A phenylalanine sits at the heart of this site, and side chains from an antibody's VL gather around it like fingers around a marble. It belongs to a putative LuxR family transcriptional regulator from Actinomycetes, a family known for DNA-binding helix-turn-helix domains. Every structure and binding effect below is computed; nothing was measured.

Target sequence: MSTLNPRELEVLAHLTVGKRNKAIASELGISESTVKFHVASVLQKLDVTNRGEAGAIGIRAGISPDATRVTVAHR

Starting antibody, VH then VL: VH: QVQLVQSGAEVKKPGASVKVSCKASGYTLTDYNTGWFRQAPGQGLEWIGDINPLLGTTNYNEIFKGKATMTADTSTNTAYMELSSLRSEDTAVYYCSRINSDNFLDYWGQGTLVTVSS VL: DIQMTQRPDSLSASVGDRVTMSCKSSQSLLVTEANINSLTWYQQKPGQPPKLLIYWGSNRASGVPDRFSGSGSGTDFTFTISSLQPEDIATYYCQNYHGGKYTFGQGTKVEIK

Backbone model:
Amino acid sequence: MSTLNPRELEVLAHLTVGKRNKAIASELGISESTVKFHVASVLQKLDVTNRGEAGAIGIRAGISPDATRVTVAHR
Amino acid sequence: QVQLVQSGAEVKKPGASVKVSCKASGYTLTDYNTGWFRQAPGQGLEWIGDINPLLGTTNYNEIFKGKATMTADTSTNTAYMELSSLRSEDTAVYYCSRINSDNFLDYWGQGTLVTVSS
Amino acid sequence: DIQMTQRPDSLSASVGDRVTMSCKSSQSLLVTEANINSLTWYQQKPGQPPKLLIYWGSNRASGVPDRFSGSGSGTDFTFTISSLQPEDIATYYCQNYHGGKYTFGQGTKVEIK
């Protein structure tokens, strides 16, 4: 996993469960445009072309919305 | 109040190593990534790498792989960068910076001058 | 990799003058899905670290005076100081963040006549 910042890790966690940008924006209290920028940054840092691929990487790394309460950086 | 305080200036001979510290106050180091940059005398800014201190993950500019090593000590709220095999062209001011949620460099340390001369 | 070129390398102006400088990138900085340009401007006063002024091409960071502004999109960006003040003597850098990499322009040095 590249150096995703903490907000990008939160975004990735939501991608693992298929949440759409509007729902992510609502949960994080930020604009949908900002979510789109974070999603783009996540895709670029993970070197993937779509959010499905990013979500798959997150799942394999043990990242999920429930795991945000227990950060999985040390698996 | 967010502040990054770096260790003092260093004078080194070619072939030596240096370790620069960056102590964060006003925020918890593990809440943000930390970036490292350098600026040779009279020159622009060059990115060295960044670290996620919570995960311990690092990302290096290719030209600094094998030369720079970034670490963090969460118990002292301090990030570190070590440069090895120093050469005269490594003479520069070295900066740490806090990377915010949007990947902006919103707070910077005061800089650490590393001078490499024989 | 993205290259950032600033113009001019240096300029000299009088207090009160309108100052502009450009930053050109080797490829578009527009994140189309977000309609956001990934372009940041920093001020570095002599002997000091850089300070964030403008983000996403045109947004002023908190506490930054409104005489500082940014405009442009895609590959061509402009930074403007509407009325130059003595404390604005500095080098100004544009910077892009893409794919986990930070890239800076070479800087534009601003001096007072």

Residues are numbered sequentially along each chain. The central phenylalanine is the target's Phe37. In the starting model, VL Val31, Ala34, Ile36, Ser38 and Trp56 all pack against it. VH works the target's other flank, around Thr3, Leu4 and Asn5, while VH Asn103 reaches Asn5, Glu8 and Lys45. Each design below is compared with the incumbent, the best design so far.

Q: Do glycine in place of VH Asp31 and leucine in place of VH Asn103 make this binder stickier to the target?

A: No, it is predicted to be far less sticky, so the starting design stays. Asp31 sits at the edge, just near the target's Pro6. Asn103 hydrogen-bonds to the target's Asn5, Glu8 and Lys45. The variant has no reliable modelled placement, but leucine cannot hydrogen-bond through its side chain, which probably hurts.

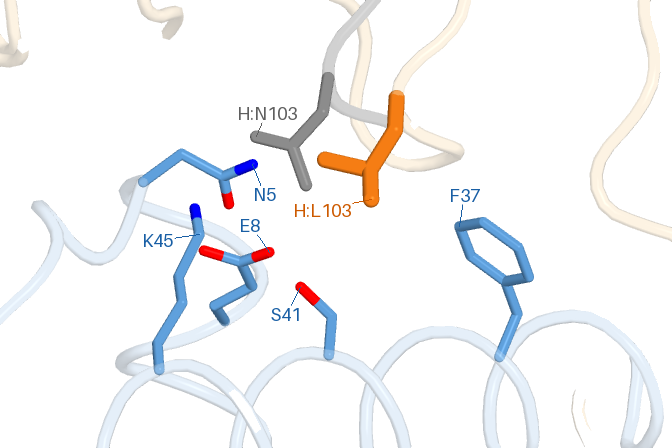
Leucine (orange) in place of VH Asn103 (gray), with the target's Asn5, Glu8, Phe37, Ser41 and Lys45 in blue. Each close-up shows one of several predicted models, with close polar atoms joined by dashes; a bond that most other predictions lack is treated as absent in the text.

Q: Quick sanity check on glycine in place of VH Asn103 plus isoleucine in place of VL Gly99: gain, loss, or wash?

A: Loss, and a large one by prediction; the incumbent is unchanged. Glycine has no side chain to replace Asn103's hydrogen bonds, a likely contributor. VL Gly99 also offers a backbone hydrogen bond to the target's Gln44. With both mutations made together and no trustworthy pose, the blame can't be divided.

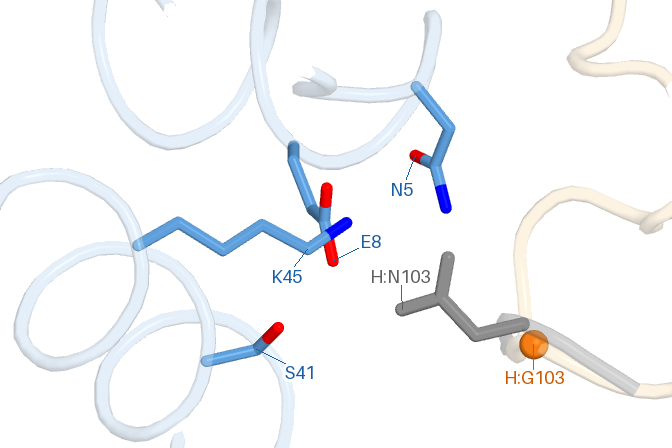
Glycine in place of VH Asn103, with the target's Asn5, Glu8, Ser41 and Lys45.

Q: Would you expect tyrosine in place of VH Asp31, valine in place of VL Ser38 and arginine in place of VL Gly100 to help this binder engage the target?

A: No, the trio should hinder engagement badly, and it is dropped. Ser38 packs on the target's Phe37, and Gly100 lies close to its Lys45. The model gives no dependable view of the new contacts. One suspicion is size: arginine puts a long side chain where glycine had none.

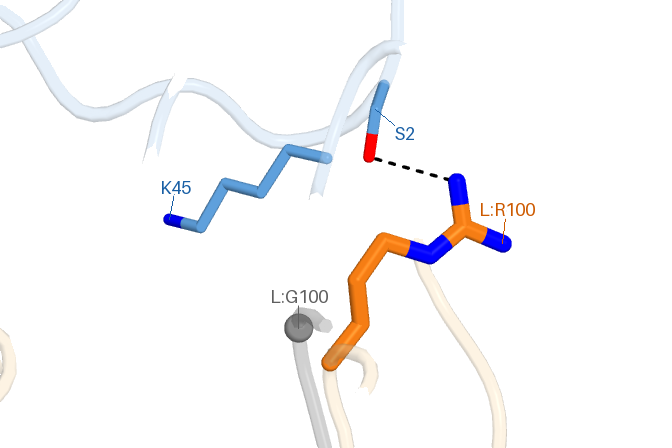
Arginine in place of VL Gly100, with the target's Ser2 and Lys45.

Q: Assuming a variant with arginine in place of VH Leu54 and histidine in place of VH Phe104 were built, would it beat the incumbent at binding the target?

A: Most likely, yes; a clear improvement is predicted, and this design becomes the incumbent. The contacts don't say why. Leu54 sits at the fringe near the target's Thr71, and Arg54 is only marginally near Leu9 instead. Position 104 has no steady target contact before or after.

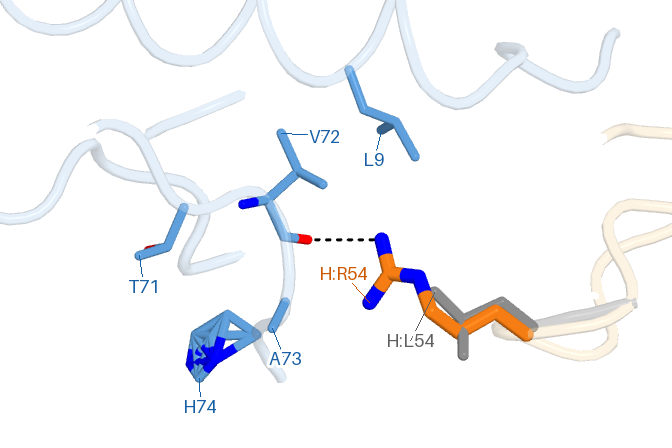
Arginine in place of VH Leu54, with the target's Leu9, Thr71, Val72, Ala73 and His74.

Q: Is the variant with asparagine in place of VH Ser101 and serine in place of VL Ala34 predicted to bind the target more strongly?

A: No, it appears to bind far more weakly, and the incumbent stands. Yet both positions keep their contacts: 101 with the target's Asn5 and Arg7, 34 with Ser33, Lys36 and Phe37. VH Asp102 even gains a hydrogen bond to His38. Nearby, VL His98 loses its packing on Gln44 and VL Gly99 its backbone hydrogen bond to Ser2, which hardly seems enough to explain so large a drop.

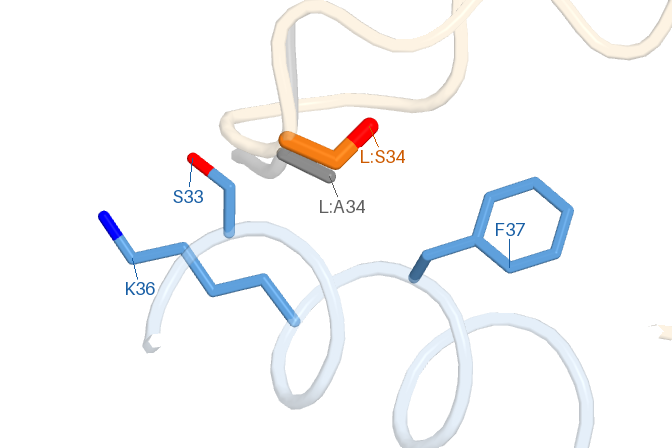
Serine in place of VL Ala34, with the target's Ser33, Lys36 and Phe37.

Q: Thinking about phenylalanine in place of VH Asn33, serine in place of VH Thr58 and lysine in place of VL Ser38 for the binder. Worth it?

A: Probably not; binding is predicted to fall sharply, and the incumbent stays. Asn33's side chain hydrogen-bonds to the backbone of the target's Leu4 and packs on Asn5. Phenylalanine's side chain can't make that hydrogen bond, a plausible part of the problem, though the variant's own pose is too uncertain to read.

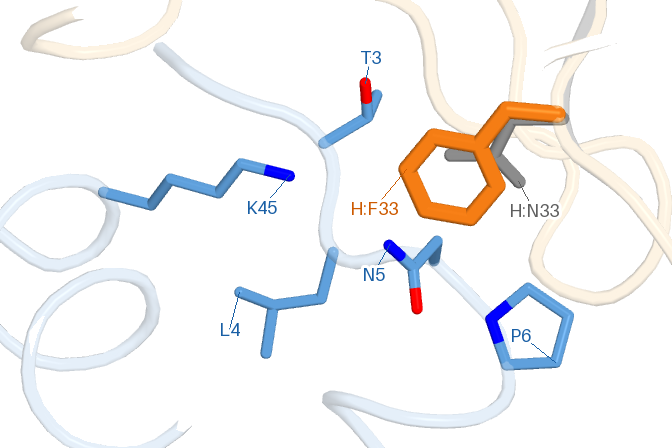
Phenylalanine in place of VH Asn33, laid onto the earlier design's pose, with the target's Thr3, Leu4, Asn5, Pro6 and Lys45.

Q: Do serine in place of VH Asp31, aspartate in place of VH Asn100 and valine in place of VL Ser38 make this binder stickier to the target?

A: Yes, predicted stickier by a clear margin, and the trio is carried forward. The two VH positions stay peripheral, near the target's Pro6 and Asn5. Val38 now packs on Phe37, where Ser38 had only a glancing contact. A greasy side chain suits that aromatic ring, but the gain can't be pinned on it alone.

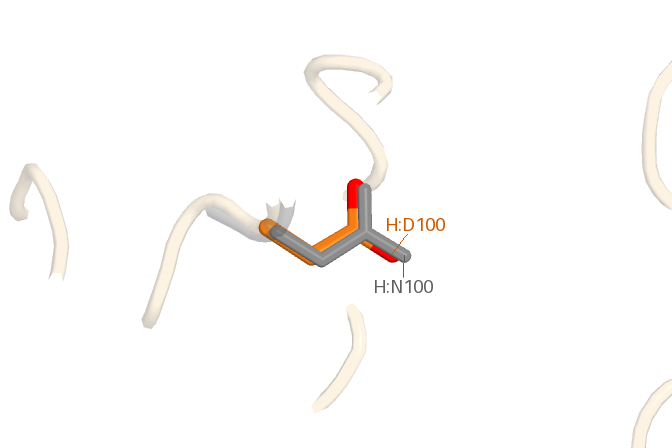
Aspartate in place of VH Asn100, with no target residue close enough to be drawn.

Q: Quick sanity check on glutamate in place of VL Tyr97: gain, loss, or wash?

A: Gain, a clear one by prediction, and the design becomes the incumbent. This is a single mutation, so the credit is its own. Tyr97 hydrogen-bonds to and packs on the target's Lys45; Glu97 merely sits near it. Opposite charges may still favor the swap. Elsewhere VH Asn103 gains a hydrogen bond to Ser41, while VH Asp50 loses one to Thr3.

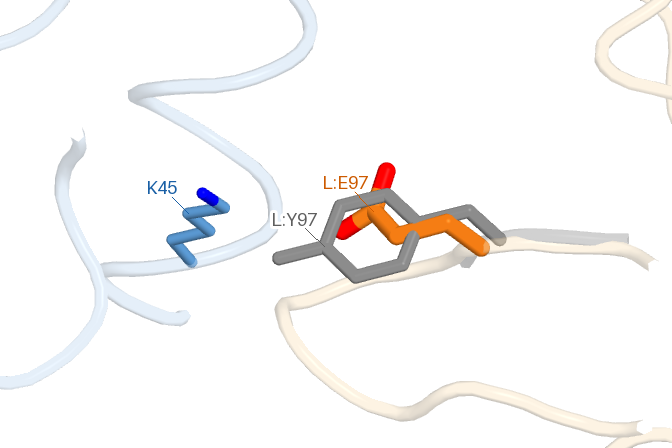
Glutamate in place of VL Tyr97, with the target's Lys45.

Q: Would you expect glycine in place of VH Ser31 to help this binder engage the target?

A: No, predicted engagement seems unaffected, and the incumbent stays. Serine was only marginally near the target's Pro6, and so is glycine. With so little contact at stake, removing the small side chain probably costs nothing.

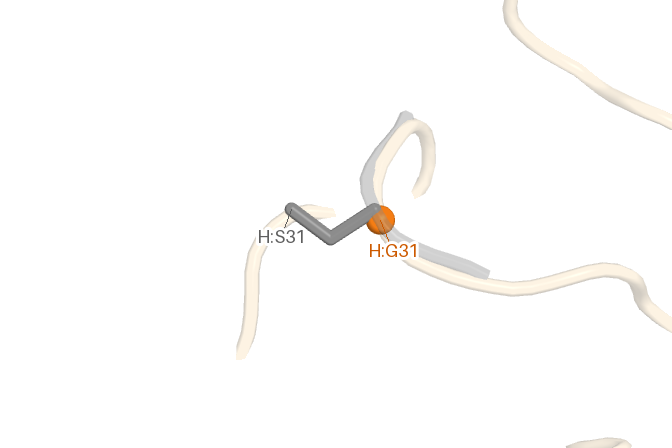
Glycine in place of VH Ser31, with no target residue close enough to be drawn.

Q: Assuming a variant with isoleucine in place of VL Val38 and aspartate in place of VL Gly100 were built, would it beat the incumbent at binding the target?

A: Probably not; it would be expected to fall far short, so it is set aside. Aspartate's charge is opposite to that of the target's nearby Lys45, yet that brings no rescue. As with arginine earlier, the added side chain itself may be the trouble at Gly100. The pose is unreliable, and isoleucine's share is unknown.

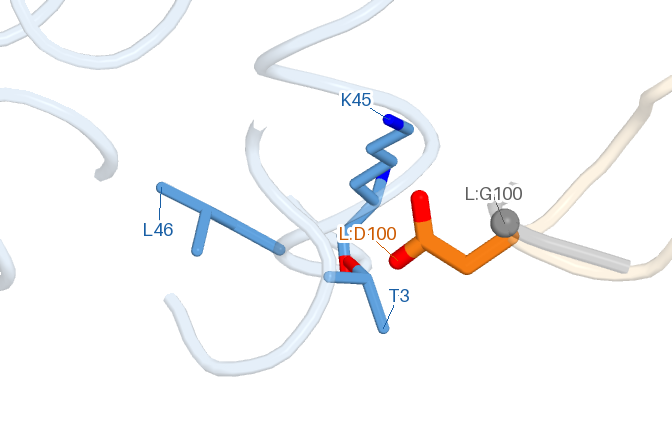
Aspartate in place of VL Gly100, laid onto the earlier design's pose, with the target's Thr3, Lys45 and Leu46.

Q: Is the variant with leucine in place of VL Ala34, proline in place of VL Ile36 and tyrosine in place of VL Gly99 predicted to bind the target more strongly?

A: No, it appears to bind far more weakly, and the incumbent holds. On contacts alone that is surprising. Leu34 keeps Lys36 and Phe37 and adds Ala40, Pro36 still packs on Phe37, and Tyr99 packs on Gln44 and makes a backbone hydrogen bond to Ser2. VL His98 does lose Gln44. Proline's rigidity may strain the loop, but that is a guess.

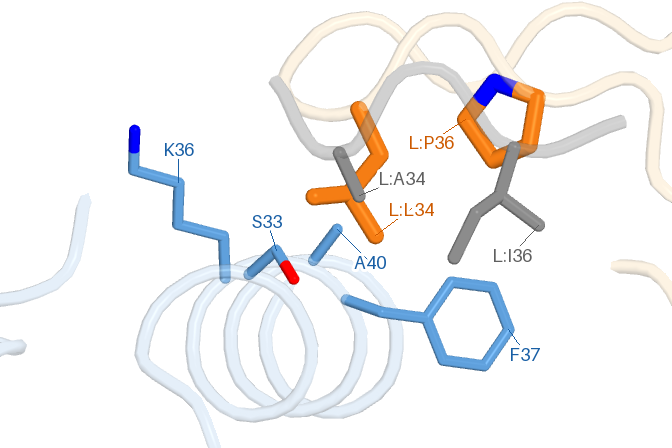
Leucine in place of VL Ala34 and proline in place of VL Ile36, with the target's Ser33, Lys36, Phe37 and Ala40.

Q: Thinking about asparagine in place of VH Asp100 for the binder. Worth it?

A: Not for binding; no change is predicted, and the incumbent stays. Asp100's backbone hydrogen bond to the target's Asn5 fades to a marginal contact, while VH Asp50 regains its hydrogen bond to Thr3. Those shifts may offset each other.

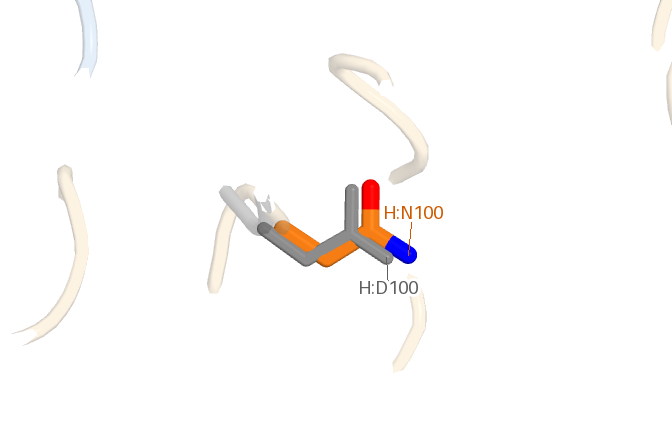
Asparagine in place of VH Asp100, with no target residue close enough to be drawn.

Q: Do valine in place of VH Asn33 and phenylalanine in place of VL Gly100 make this binder stickier to the target?

A: No, far less sticky by prediction, and the incumbent is kept. Val33 still packs on the target's Asn5 but loses the hydrogen bond to Leu4's backbone, which a hydrocarbon side chain can't make. Phe100 packs on Met1, Thr3 and Lys45, yet these added contacts don't compensate.

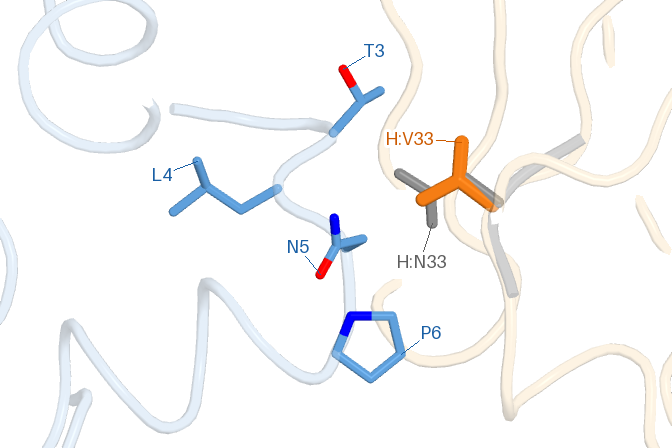
Valine in place of VH Asn33, with the target's Thr3, Leu4, Asn5 and Pro6.

Q: Quick sanity check on isoleucine in place of VL Val31 plus valine in place of VL Thr32: gain, loss, or wash?

A: Wash, by prediction, so the incumbent stays. Val31 packs on the target's Phe37; Ile31 packs on Ala40 instead, and VL Val38 loses its own hold on Phe37. Position 32 has no steady contact either way. Trading one greasy side chain for another at 31 may explain the small effect.

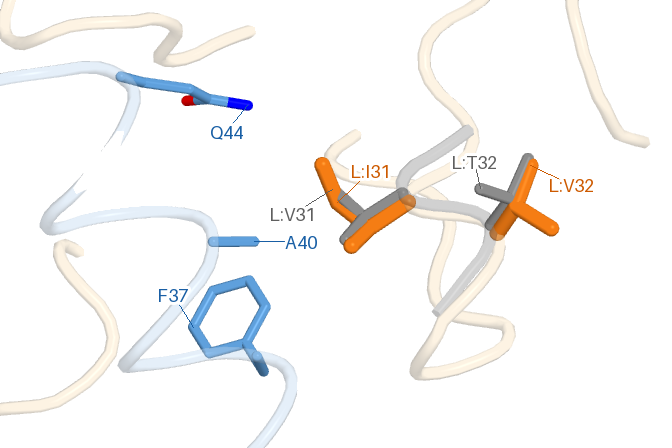
Isoleucine in place of VL Val31 and valine in place of VL Thr32, with the target's Phe37, Ala40 and Gln44.

Q: Would you expect histidine in place of VH Tyr32, leucine in place of VH Ser101 and leucine in place of VL His98 to help this binder engage the target?

A: No, the trio should hinder engagement, a clear predicted loss though not a collapse. Leu101 keeps its contacts with the target's Asn5 and Arg7 and adds Pro6; Leu98 still packs on Gln44. But VH Asp100 loses its backbone hydrogen bond to Asn5, and VH Asp102 its packing on Phe37, which may outweigh the extra grease.

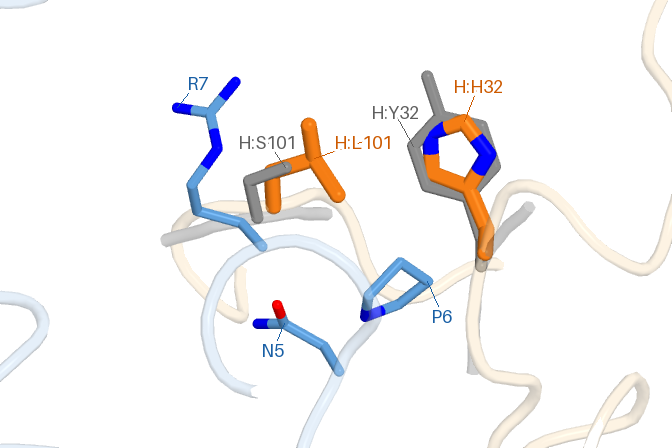
Leucine in place of VH Ser101 and histidine in place of VH Tyr32, with the target's Asn5, Pro6 and Arg7.

The overall best is therefore the design with glutamate at VL 97, predicted to bind far better than the start.

Final design, VH then VL: VH: QVQLVQSGAEVKKPGASVKVSCKASGYTLTSYNTGWFRQAPGQGLEWIGDINPRLGTTNYNEIFKGKATMTADTSTNTAYMELSSLRSEDTAVYYCSRIDSDNHLDYWGQGTLVTVSS VL: DIQMTQRPDSLSASVGDRVTMSCKSSQSLLVTEANINVLTWYQQKPGQPPKLLIYWGSNRASGVPDRFSGSGSGTDFTFTISSLQPEDIATYYCQNEHGGKYTFGQGTKVEIK

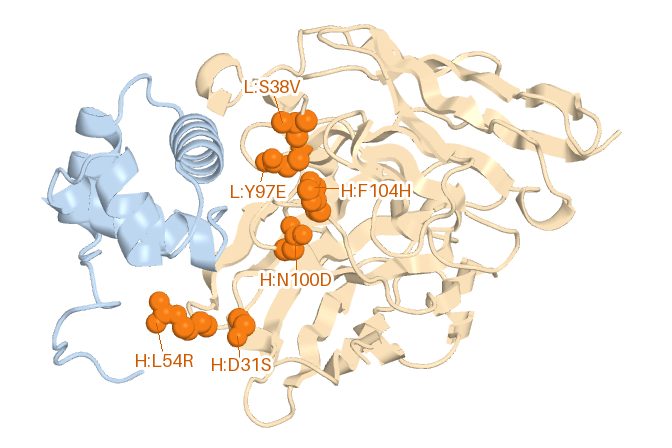
The whole final complex, target pale blue and binder pale orange, with side chains that differ from the start as orange spheres.

So what does this target want? The predictions favor a greasy VL cradle around the target's Phe37, built from Val31, Ala34, Ile36, Val38 and Trp56. Isoleucine at 31 looks tolerable, but serine or leucine at 34 appears only in losing combinations.

On VH, they favor polar side chains at Asn33 and Asn103, which hydrogen-bond to the target. Every replacement tried there lost badly, though always alongside other mutations. Ser101 is best left alone on similar, equally entangled evidence.

Near the target's Lys45, glutamate at VL 97 is the clearest lesson, since it was tested alone. At neighboring VL Gly100, avoid adding a side chain: positive, negative and aromatic versions all came with large predicted losses. Gly99 warrants the same caution. VH 31 and 100 look forgiving, with serine matching glycine and aspartate matching asparagine. Above all, extra contacts alone don't guarantee better predicted binding.